A nanobody on a cold-shock domain: reading an interface one replacement at a time

The target is a CSD domain-containing protein, and the sequence used here may be just one domain of it. Cold-shock domains are small folds of beta strands, best known for binding single-stranded nucleic acids. The binder is a nanobody, a single antibody domain that usually meets its target through three loops, CDR1, CDR2 and CDR3. Nothing here comes from a laboratory measurement: the structures and the effects on binding are all computational predictions.

Target sequence: MPTGTVKWFNTTKGYGFIAPEGGGSDVFVHISAVERSGLTGLADDQKVSFELAEGRDGRQMASDLKLL

Starting nanobody: QVQLQESGGGLVQAGGSLRLSCATSTHLFNILAIAWFRQAPGKEREFVAVLEVYLDTTDYANSVKNRFTISRDNAKNTVYLQMNSLKPEDTAVYYCAAELKPGDTRLPEDYVNWGQGTQVTVSS

The two are predicted to dock like this:
Amino acid sequence: MPTGTVKWFNTTKGYGFIAPEGGGSDVFVHISAVERSGLTGLADDQKVSFELAEGRDGRQMASDLKLL
Amino acid sequence: QVQLQESGGGLVQAGGSLRLSCATSTHLFNILAIAWFRQAPGKEREFVAVLEVYLDTTDYANSVKNRFTISRDNAKNTVYLQMNSLKPEDTAVYYCAAELKPGDTRLPEDYVNWGQGTQVTVSS
């Protein structure tokens, strides 16, 4: 189960990034995935669990977020 | 440190076209947005166009809508401004700028990384 820490999330821009636990590239998260997870936004430094989804362009992005 | 270099400016007659390039020293996905601003002599820098890199969306000043198009080539780490139907009022130095932290993409003060500019002159 992937986990990480919210690097930043901006509701006006409609996206943000999660720093994955254990290192690696930051994971993009769109506001639509946050809303589908029952959340209105993400706070800086919030620990989360998430699933990885693959976008049309092959980039990984976060889905199914839960606050930890 | 992100470096930006504009090119493609020059002298063109009204109604003509130019394509400006903004080459970046880093992969475009290290940048949140690339914007074009312009500055005519004696005026403040004004917003022209922006590309939001991760959203893959664009926005334009009203004065250039339907005439200018911003685009990118991720493999070359380059953003372009296609300028069509040019008018004498488009004469200015054109700058590209990179947004590295969330901010207002239309405000020049929210950008800290700027190119040196390229002159565009549109003659009547």

Residues are numbered sequentially along each chain as shown, not by an antibody numbering scheme.

The site on the target is mostly strand surface. Trp8, Tyr15, Phe17 and Phe28 give it an aromatic character, with Asn10, Gly14 and His30 among them. Positive charge comes from Lys13, in a loop, and from Arg56 and Arg59; Asp57 adds one negative charge. A binder therefore meets both greasy rings and charged groups.

In the starting model, all three loops take part. From CDR1, the binder's Phe29 lies against the target's Arg59, and Leu32 against Trp8 and Tyr15. From CDR2, Tyr54 covers Tyr15, Phe17 and Phe28, Leu55 touches Tyr15, and Glu52 forms a salt bridge with Lys13. From CDR3, Glu99 forms a second salt bridge with Lys13, while Pro102 rests on Trp8, Asn10 and Lys13. In each trial, replacements are made on the best design so far, called the parent.

Trial 1 makes two replacements, A33S in CDR1 and P102K in CDR3. The variant is predicted to bind much more weakly, and the parent stays. Ala33 has no steady contact with the target, whereas Pro102 touches Trp8, Asn10 and Lys13. The variant's placement is too uncertain to show what replaces those contacts. One likely problem is charge: a lysine at 102 brings a positive group near the target's own Lys13.

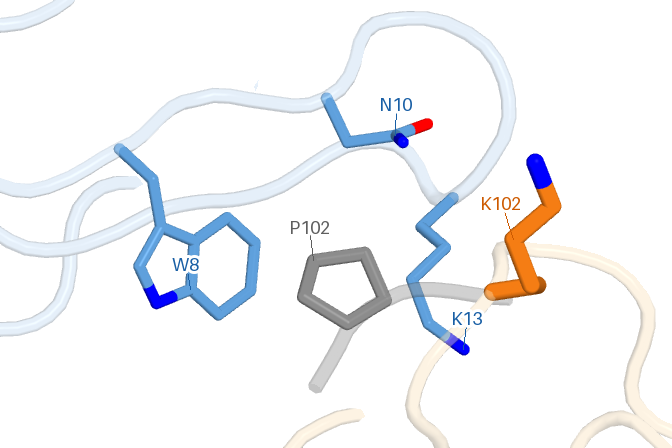
Close-up of P102K, the variant laid onto the parent's pose, with the old side chain gray, the new one orange and the target's Trp8, Asn10 and Lys13 blue. Only one of the repeated predictions is pictured each time, with dashes for its possible hydrogen bonds; only those that persist from model to model count as bonds in the text.

Trial 2 combines L32V in CDR1 with Y54H in CDR2. It is predicted to bind more weakly, so the parent is kept. In the parent, Leu32 touches the target's Trp8 and Tyr15, and Tyr54 covers Tyr15, Phe17 and Phe28. The model gives no reliable view of the new contacts. Valine is smaller than leucine and histidine is more polar than tyrosine, so both probably suit a greasy surface less well, but the trial cannot divide the loss between them.

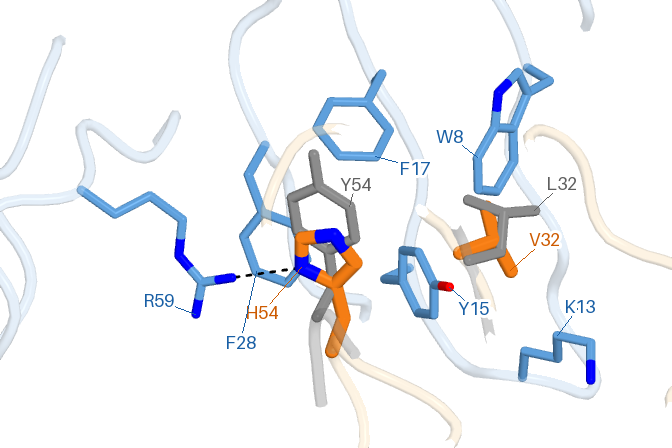
Close-up of Y54H and L32V, with the target's Trp8, Lys13, Tyr15, Phe17, Phe28 and Arg59.

Trial 3 changes two CDR3 residues, P102G and T105V. Binding is predicted to be much weaker, and the parent carries on. Pro102 loses its whole side chain, and with it, presumably, much of what rests on Trp8, Asn10 and Lys13. Thr105 only grazes Lys13 in the parent. No trustworthy new arrangement emerges, and the two effects remain tangled.

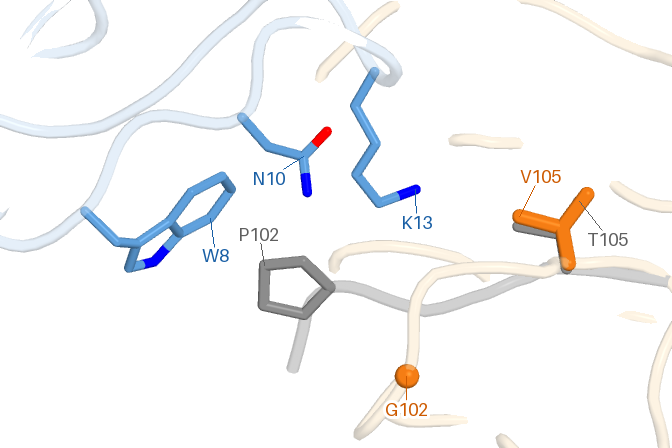
Close-up of P102G and T105V, the variant laid onto the parent's pose, with the target's Trp8, Asn10 and Lys13.

Trial 4 pairs L32F in CDR1 with L55V in CDR2. The pair is predicted to bind far more weakly; the parent is unchanged. Both leucines touch the target's Tyr15, and Leu32 also reaches Trp8. Phenylalanine is bulkier than leucine and valine is smaller, so one or both may fit poorly. The variant's own contacts cannot be read with confidence.

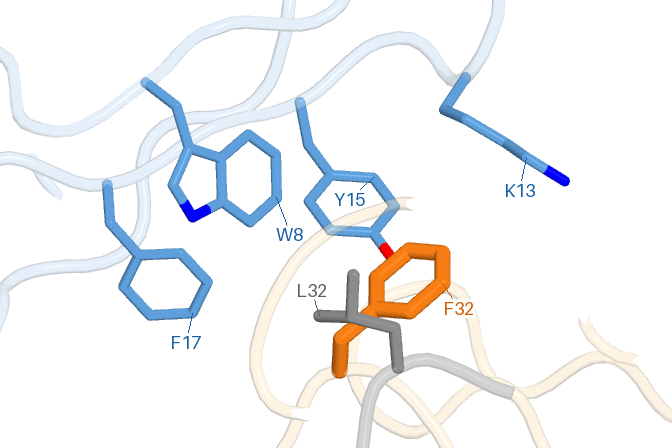
Close-up of L32F, with the target's Trp8, Lys13, Tyr15 and Phe17.

Trial 5 brings E99K and G103Q, both in CDR3. The prediction is a large loss of binding, and the parent remains. Glu99 forms a salt bridge with the target's Lys13, and Gly103 makes only slight contact with that same lysine. Although the new placement is unclear, E99K reverses a charge: attraction gives way to probable repulsion between two lysines. G103Q may also contribute.

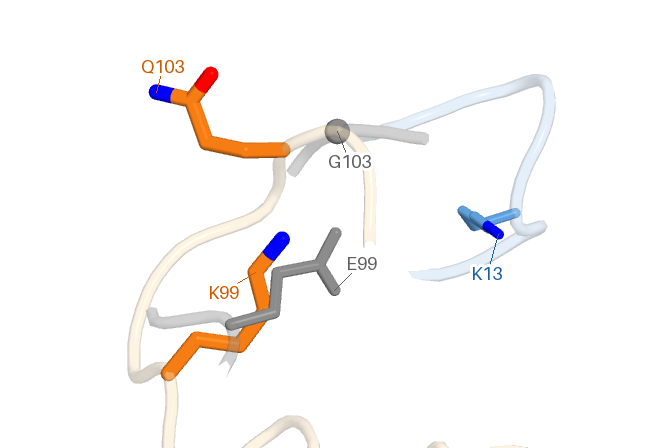
Close-up of E99K and G103Q, with the target's Lys13.

Trial 6 joins L32W in CDR1 to P102G in CDR3. This variant, too, is predicted to bind much more weakly, and it is not carried forward. The parent's Leu32 and Pro102 both touch the target's Trp8, from different loops. Tryptophan is much larger than leucine and glycine has no side chain to offer, so the fit around Trp8 probably suffers. Which change matters more stays open, as the model does not settle on a clear pose.

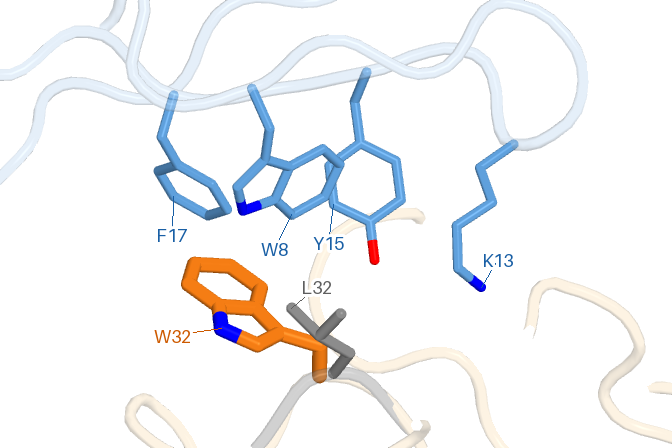
Close-up of L32W, the variant laid onto the parent's pose, with the target's Trp8, Lys13, Tyr15 and Phe17.

Trial 7 makes the replacements Y54W in CDR2 and V112D in CDR3. It is predicted to bind more tightly and becomes the new parent. Tyr54 already covers Tyr15, Phe17 and Phe28; Trp54 keeps all three, adds Arg59, and its backbone hydrogen-bonds to Arg59. The larger aromatic side chain plausibly suits this surface. Elsewhere, the binder's Asp56 gains a salt bridge with the target's Arg56. Residue 112 has no steady contact before or after, but since the two changes arrive together, the gain cannot be assigned to Trp54 alone.

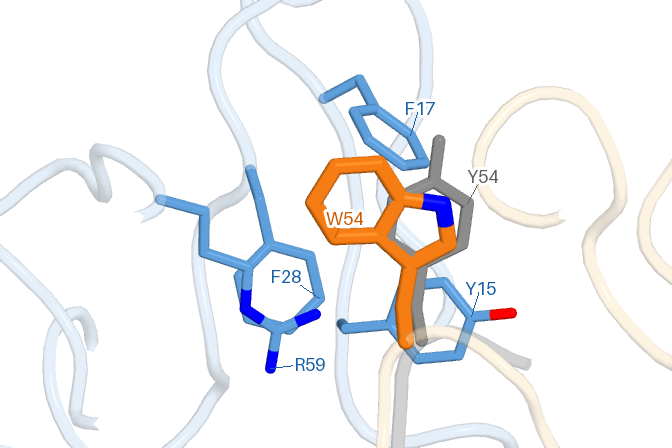
Close-up of Y54W, with the target's Tyr15, Phe17, Phe28 and Arg59.

Trial 8 is a single replacement in CDR3, T105D. The variant is predicted to bind more tightly, and it becomes the parent. Thr105 makes only marginal contact with the target's Lys13, while Asp105 forms a salt bridge with it, as expected when a negative charge meets a positive one. Nearby, Glu52 now packs against Tyr15 and hydrogen-bonds to it, and the backbone of Gly103 hydrogen-bonds to Lys13. Pro102 gives up its contact with Lys13, a loss the other changes appear to outweigh.

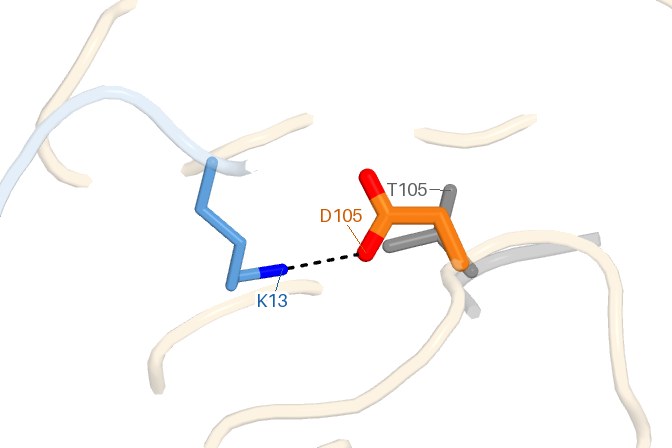
Close-up of T105D, with the target's Lys13.

Trial 9 alters two CDR2 residues, E52W and W54Y. Much weaker binding is predicted, so the parent stands. Glu52 holds a salt bridge with the target's Lys13 and also contacts Tyr15; tryptophan carries no charge and cannot replace that salt bridge. Trp54 lies on Phe17, Phe28 and Arg59 in this parent, and tyrosine is a smaller ring. The new contacts are not resolved, nor are the separate contributions.

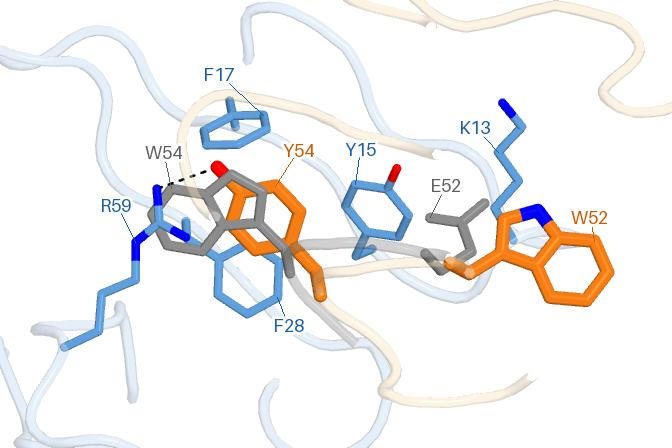
Close-up of W54Y and E52W, with the target's Lys13, Tyr15, Phe17, Phe28 and Arg59.

Trial 10 tests one CDR2 replacement by itself, L55Y. It is predicted to bind much more weakly, and the parent is retained. Here the loss belongs to a single position. Leu55 rests against the target's Tyr15, and although an aromatic partner might seem natural there, tyrosine is larger and more polar than leucine. It probably does not fit the space, but the uncertain pose cannot confirm this.

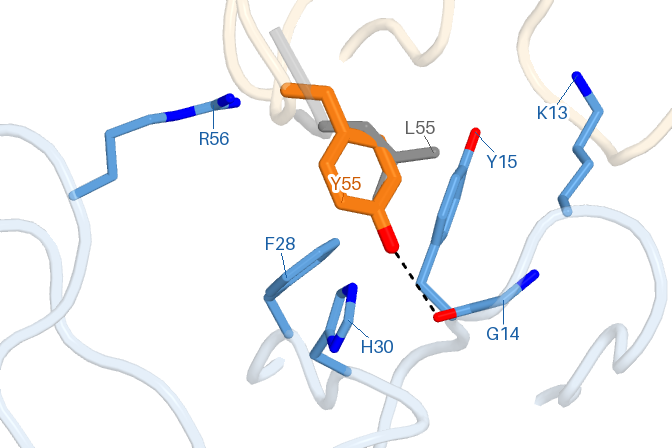
Close-up of L55Y, with the target's Lys13, Gly14, Tyr15, Phe28, His30 and Arg56.

Trial 11 consists of W54Y in CDR2 and D105V in CDR3. Predicted binding falls sharply, and the parent is kept. This time the contacts can be read. Tyr54 still covers Phe17, Phe28 and Arg59, and even touches Tyr15. Val105, however, only skims Lys13, where Asp105 made a salt bridge. Glu52 loses its hydrogen bond and packing with Tyr15, and Gly103 its backbone hydrogen bond to Lys13; Pro102 regains contact with Lys13. Loss of the charge pairing probably matters, while the contact list shows no clear fault in Tyr54.

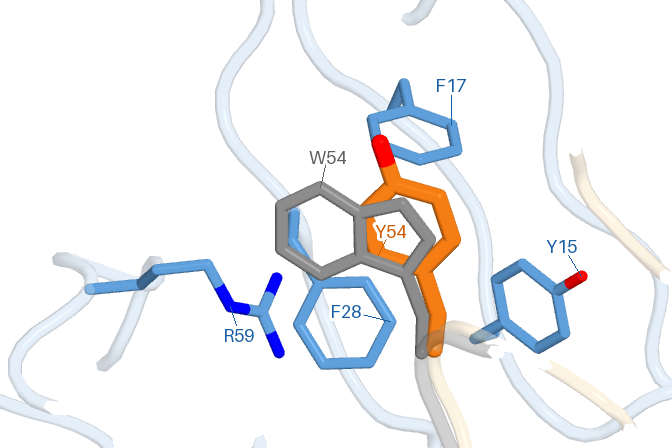
Close-up of W54Y, with the target's Tyr15, Phe17, Phe28 and Arg59.

Trial 12 sets L32V in CDR1 beside W54I in CDR2. The result is a predicted large loss, and the parent holds. In this parent, Leu32 touches the target's Trp8 and Phe17, and Trp54 spans Phe17, Phe28 and Arg59. Both new side chains are smaller, and isoleucine has no aromatic ring, so less of the surface is probably covered. No dependable pose is available to check this, or to separate the two.

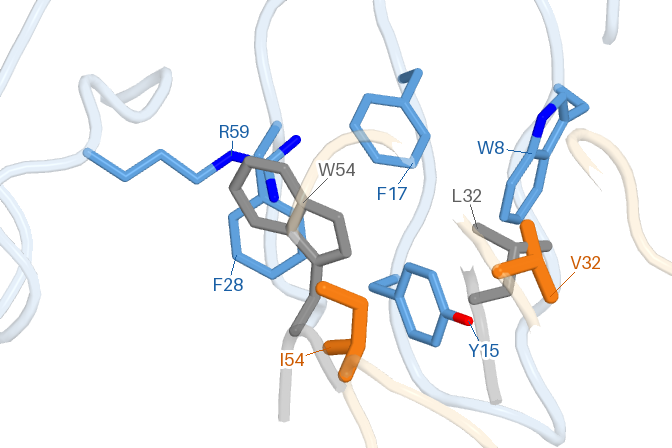
Close-up of W54I and L32V, with the target's Trp8, Tyr15, Phe17, Phe28 and Arg59.

Trial 13 replaces one CDR1 residue, N30D. The variant is predicted to bind about as tightly as the parent, which stays in place. Neither Asn30 nor Asp30 has a steady contact with the target. An added negative charge seems to count for little when it has no partner at the interface.

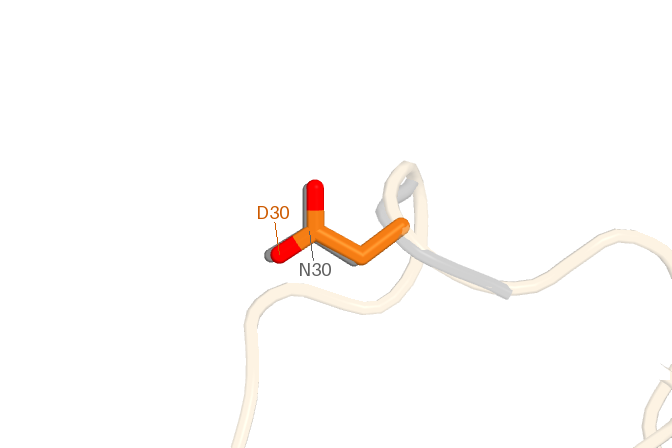
Close-up of N30D, where no target residue is close enough to be drawn.

Trial 14 couples L32F in CDR1 with P102R in CDR3. It is predicted to bind much more weakly, and the parent continues. Leu32 contacts the target's Trp8 and Phe17, and Pro102 contacts Trp8. Phenylalanine adds bulk, while arginine adds size and a positive charge on a side of the site that already holds Lys13. Either could do harm, and the model does not place the variant clearly enough to tell.

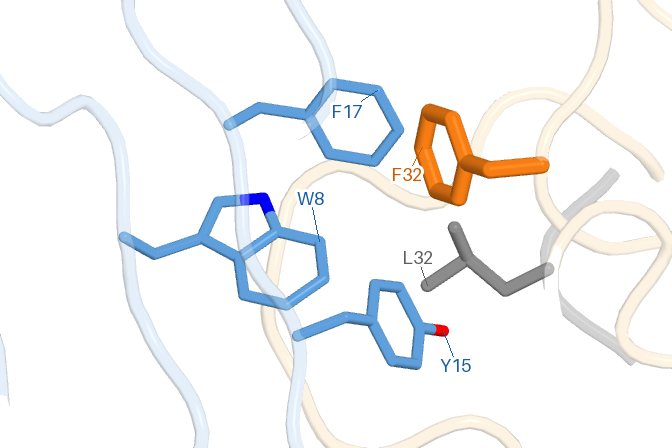
Close-up of L32F, with the target's Trp8, Tyr15 and Phe17.

Trial 15 changes Leu32 alone, with L32Q in CDR1. A large loss of binding is predicted, and the parent is unchanged. With no second replacement to share the blame, the position itself is shown to be sensitive. Leu32 sits against Trp8 and Phe17 of the target, and glutamine puts a polar group where a greasy one was, which is probably unfavorable. Its actual contacts remain unclear.

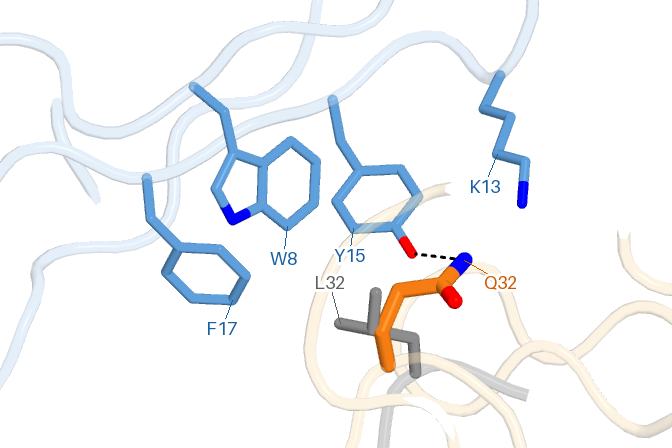
Close-up of L32Q, with the target's Trp8, Lys13, Tyr15 and Phe17.

Trial 16 takes D105V in CDR3 on its own. The variant is predicted to bind more weakly, and the parent stays. The salt bridge to the target's Lys13 shrinks to a glancing touch. Glu52 again loses its contacts with Tyr15, Gly103 loses its backbone hydrogen bond, and Pro102 again meets Lys13. Valine has no charge to offer the lysine, which likely explains much of the loss. The drop is smaller than in trial 11, where W54Y is also present, which suggests that Trp54 is worth keeping.

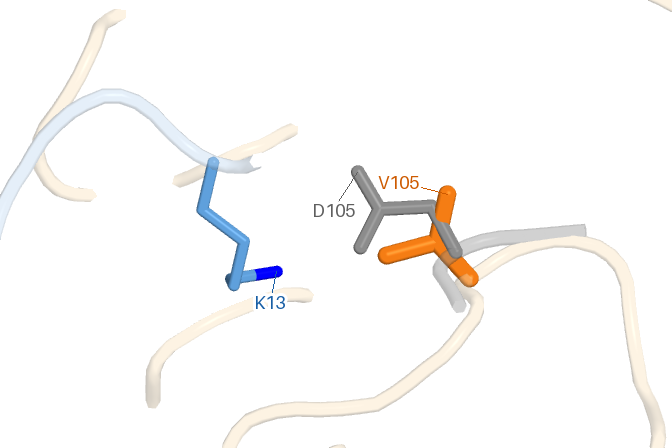
Close-up of D105V, with the target's Lys13.

Trial 17 couples L55T in CDR2 with D105N in CDR3. Binding is predicted to be far weaker, and the parent is kept. Thr55 still touches the target's Tyr15, and Asn105 still hydrogen-bonds to Lys13, but the salt bridge is gone because asparagine is neutral. Glu52 no longer packs on Tyr15, Gly103 loses its backbone hydrogen bond, and Pro102 regains Lys13. Losing the charge probably contributes, though the trial does not show how much is due to Thr55.

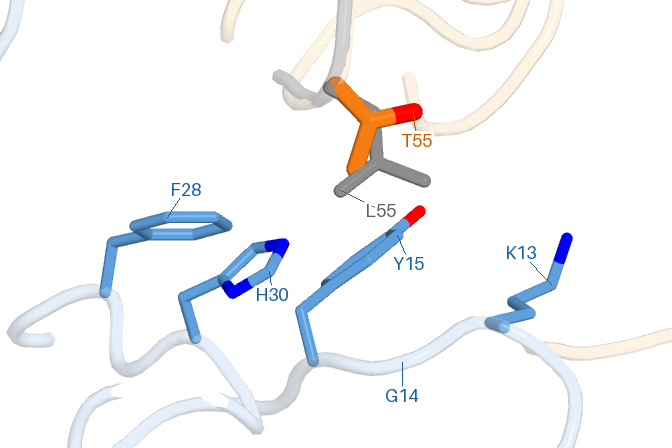
Close-up of L55T, with the target's Lys13, Gly14, Tyr15, Phe28 and His30.

Trial 18 introduces two tyrosines, E52Y in CDR2 and G103Y in CDR3. It is predicted to bind much more weakly and is not carried forward. Tyr52 has no steady contact with the target, so the salt bridge to Lys13 and both contacts with Tyr15 disappear. Tyr103 keeps the backbone hydrogen bond to Lys13, and Trp54 gains Tyr15. The missing negative charge at 52 is a likely cause, although bulk at 103 cannot be excluded.

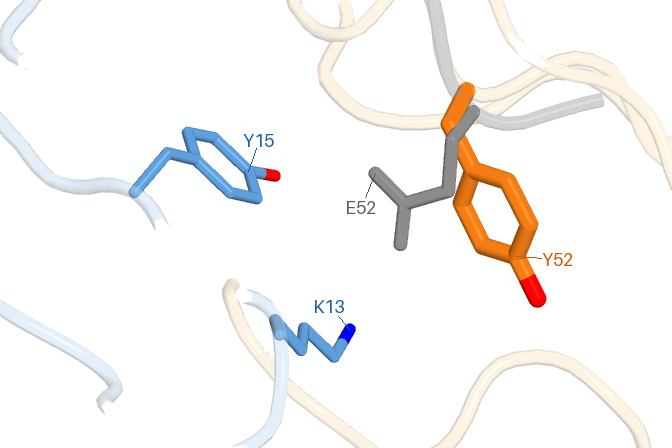
Close-up of E52Y, with the target's Lys13 and Tyr15.

Trial 19 also introduces two tyrosines, F29Y in CDR1 and D56Y in CDR2. The variant is predicted to bind more tightly and becomes the new parent. Phe29 touches the target's Arg59; Tyr29 keeps that contact and adds Asp57. At 56, the salt bridge between the binder's Asp56 and the target's Arg56 gives way to packing of Tyr56 on that arginine. An aromatic ring can lie favorably against an arginine, which may make up for the lost charge pair. The two effects are not separated.

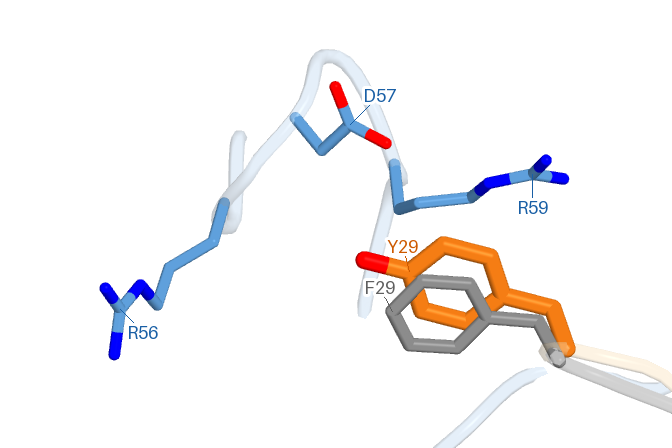
Close-up of F29Y, with the target's Arg56, Asp57 and Arg59.

That variant is the overall best. It differs from the starting nanobody by F29Y, Y54W, D56Y, T105D and V112D, and is predicted to bind much more tightly than the start. Its modelled interface is confident, and also shows the framework residue Asn74 hydrogen-bonded to the target's Asp57.

Final design: QVQLQESGGGLVQAGGSLRLSCATSTHLYNILAIAWFRQAPGKEREFVAVLEVWLYTTDYANSVKNRFTISRDNAKNTVYLQMNSLKPEDTAVYYCAAELKPGDDRLPEDYDNWGQGTQVTVSS

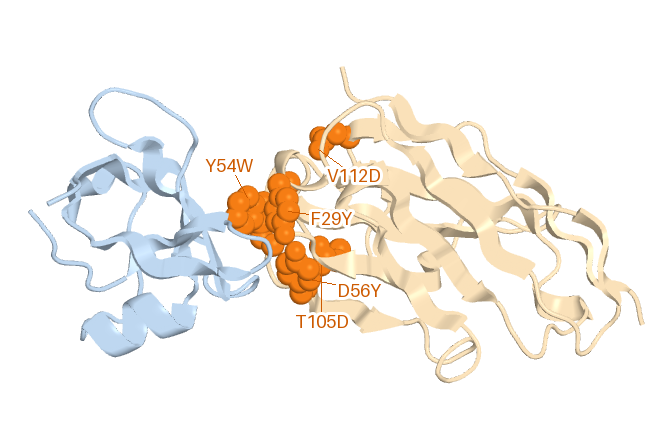
The whole final complex, with the target pale blue, the binder pale orange and the side chains that differ from the start shown as orange spheres.

What does this target want from a binder? Around Lys13, the predictions favor negative charge. Asp105 has the clearest support, since it improves on threonine and is better than valine when each is tested alone. Glu52 and Glu99 also pair with Lys13, and every replacement tried there is predicted to weaken binding, though always alongside a second change. Positive charge near this lysine is best avoided.

Against the aromatic surface, the predictions favor a broad aromatic side chain at 54, with tryptophan the best supported, and leucine at 32 and 55. Glutamine at 32 and tyrosine at 55 each cost much binding on their own; the other substitutes tried at these two positions also lose, but in company. Pro102 is best left alone: glycine, lysine and arginine all accompany large losses, though never as the only change. Gly103 contributes through its backbone, and larger residues there appear only in weaker pairs.

Near Arg56, Asp57 and Arg59, tyrosines at 29 and 56 are favored as a pair, with their separate worth unknown. Position 30, away from the target, tolerates a change but offers no gain. The broad lesson is to match charge to Lys13, keep well-fitting greasy side chains on the aromatic surface, and not assume that a larger side chain, or a longer list of contacts, means tighter predicted binding.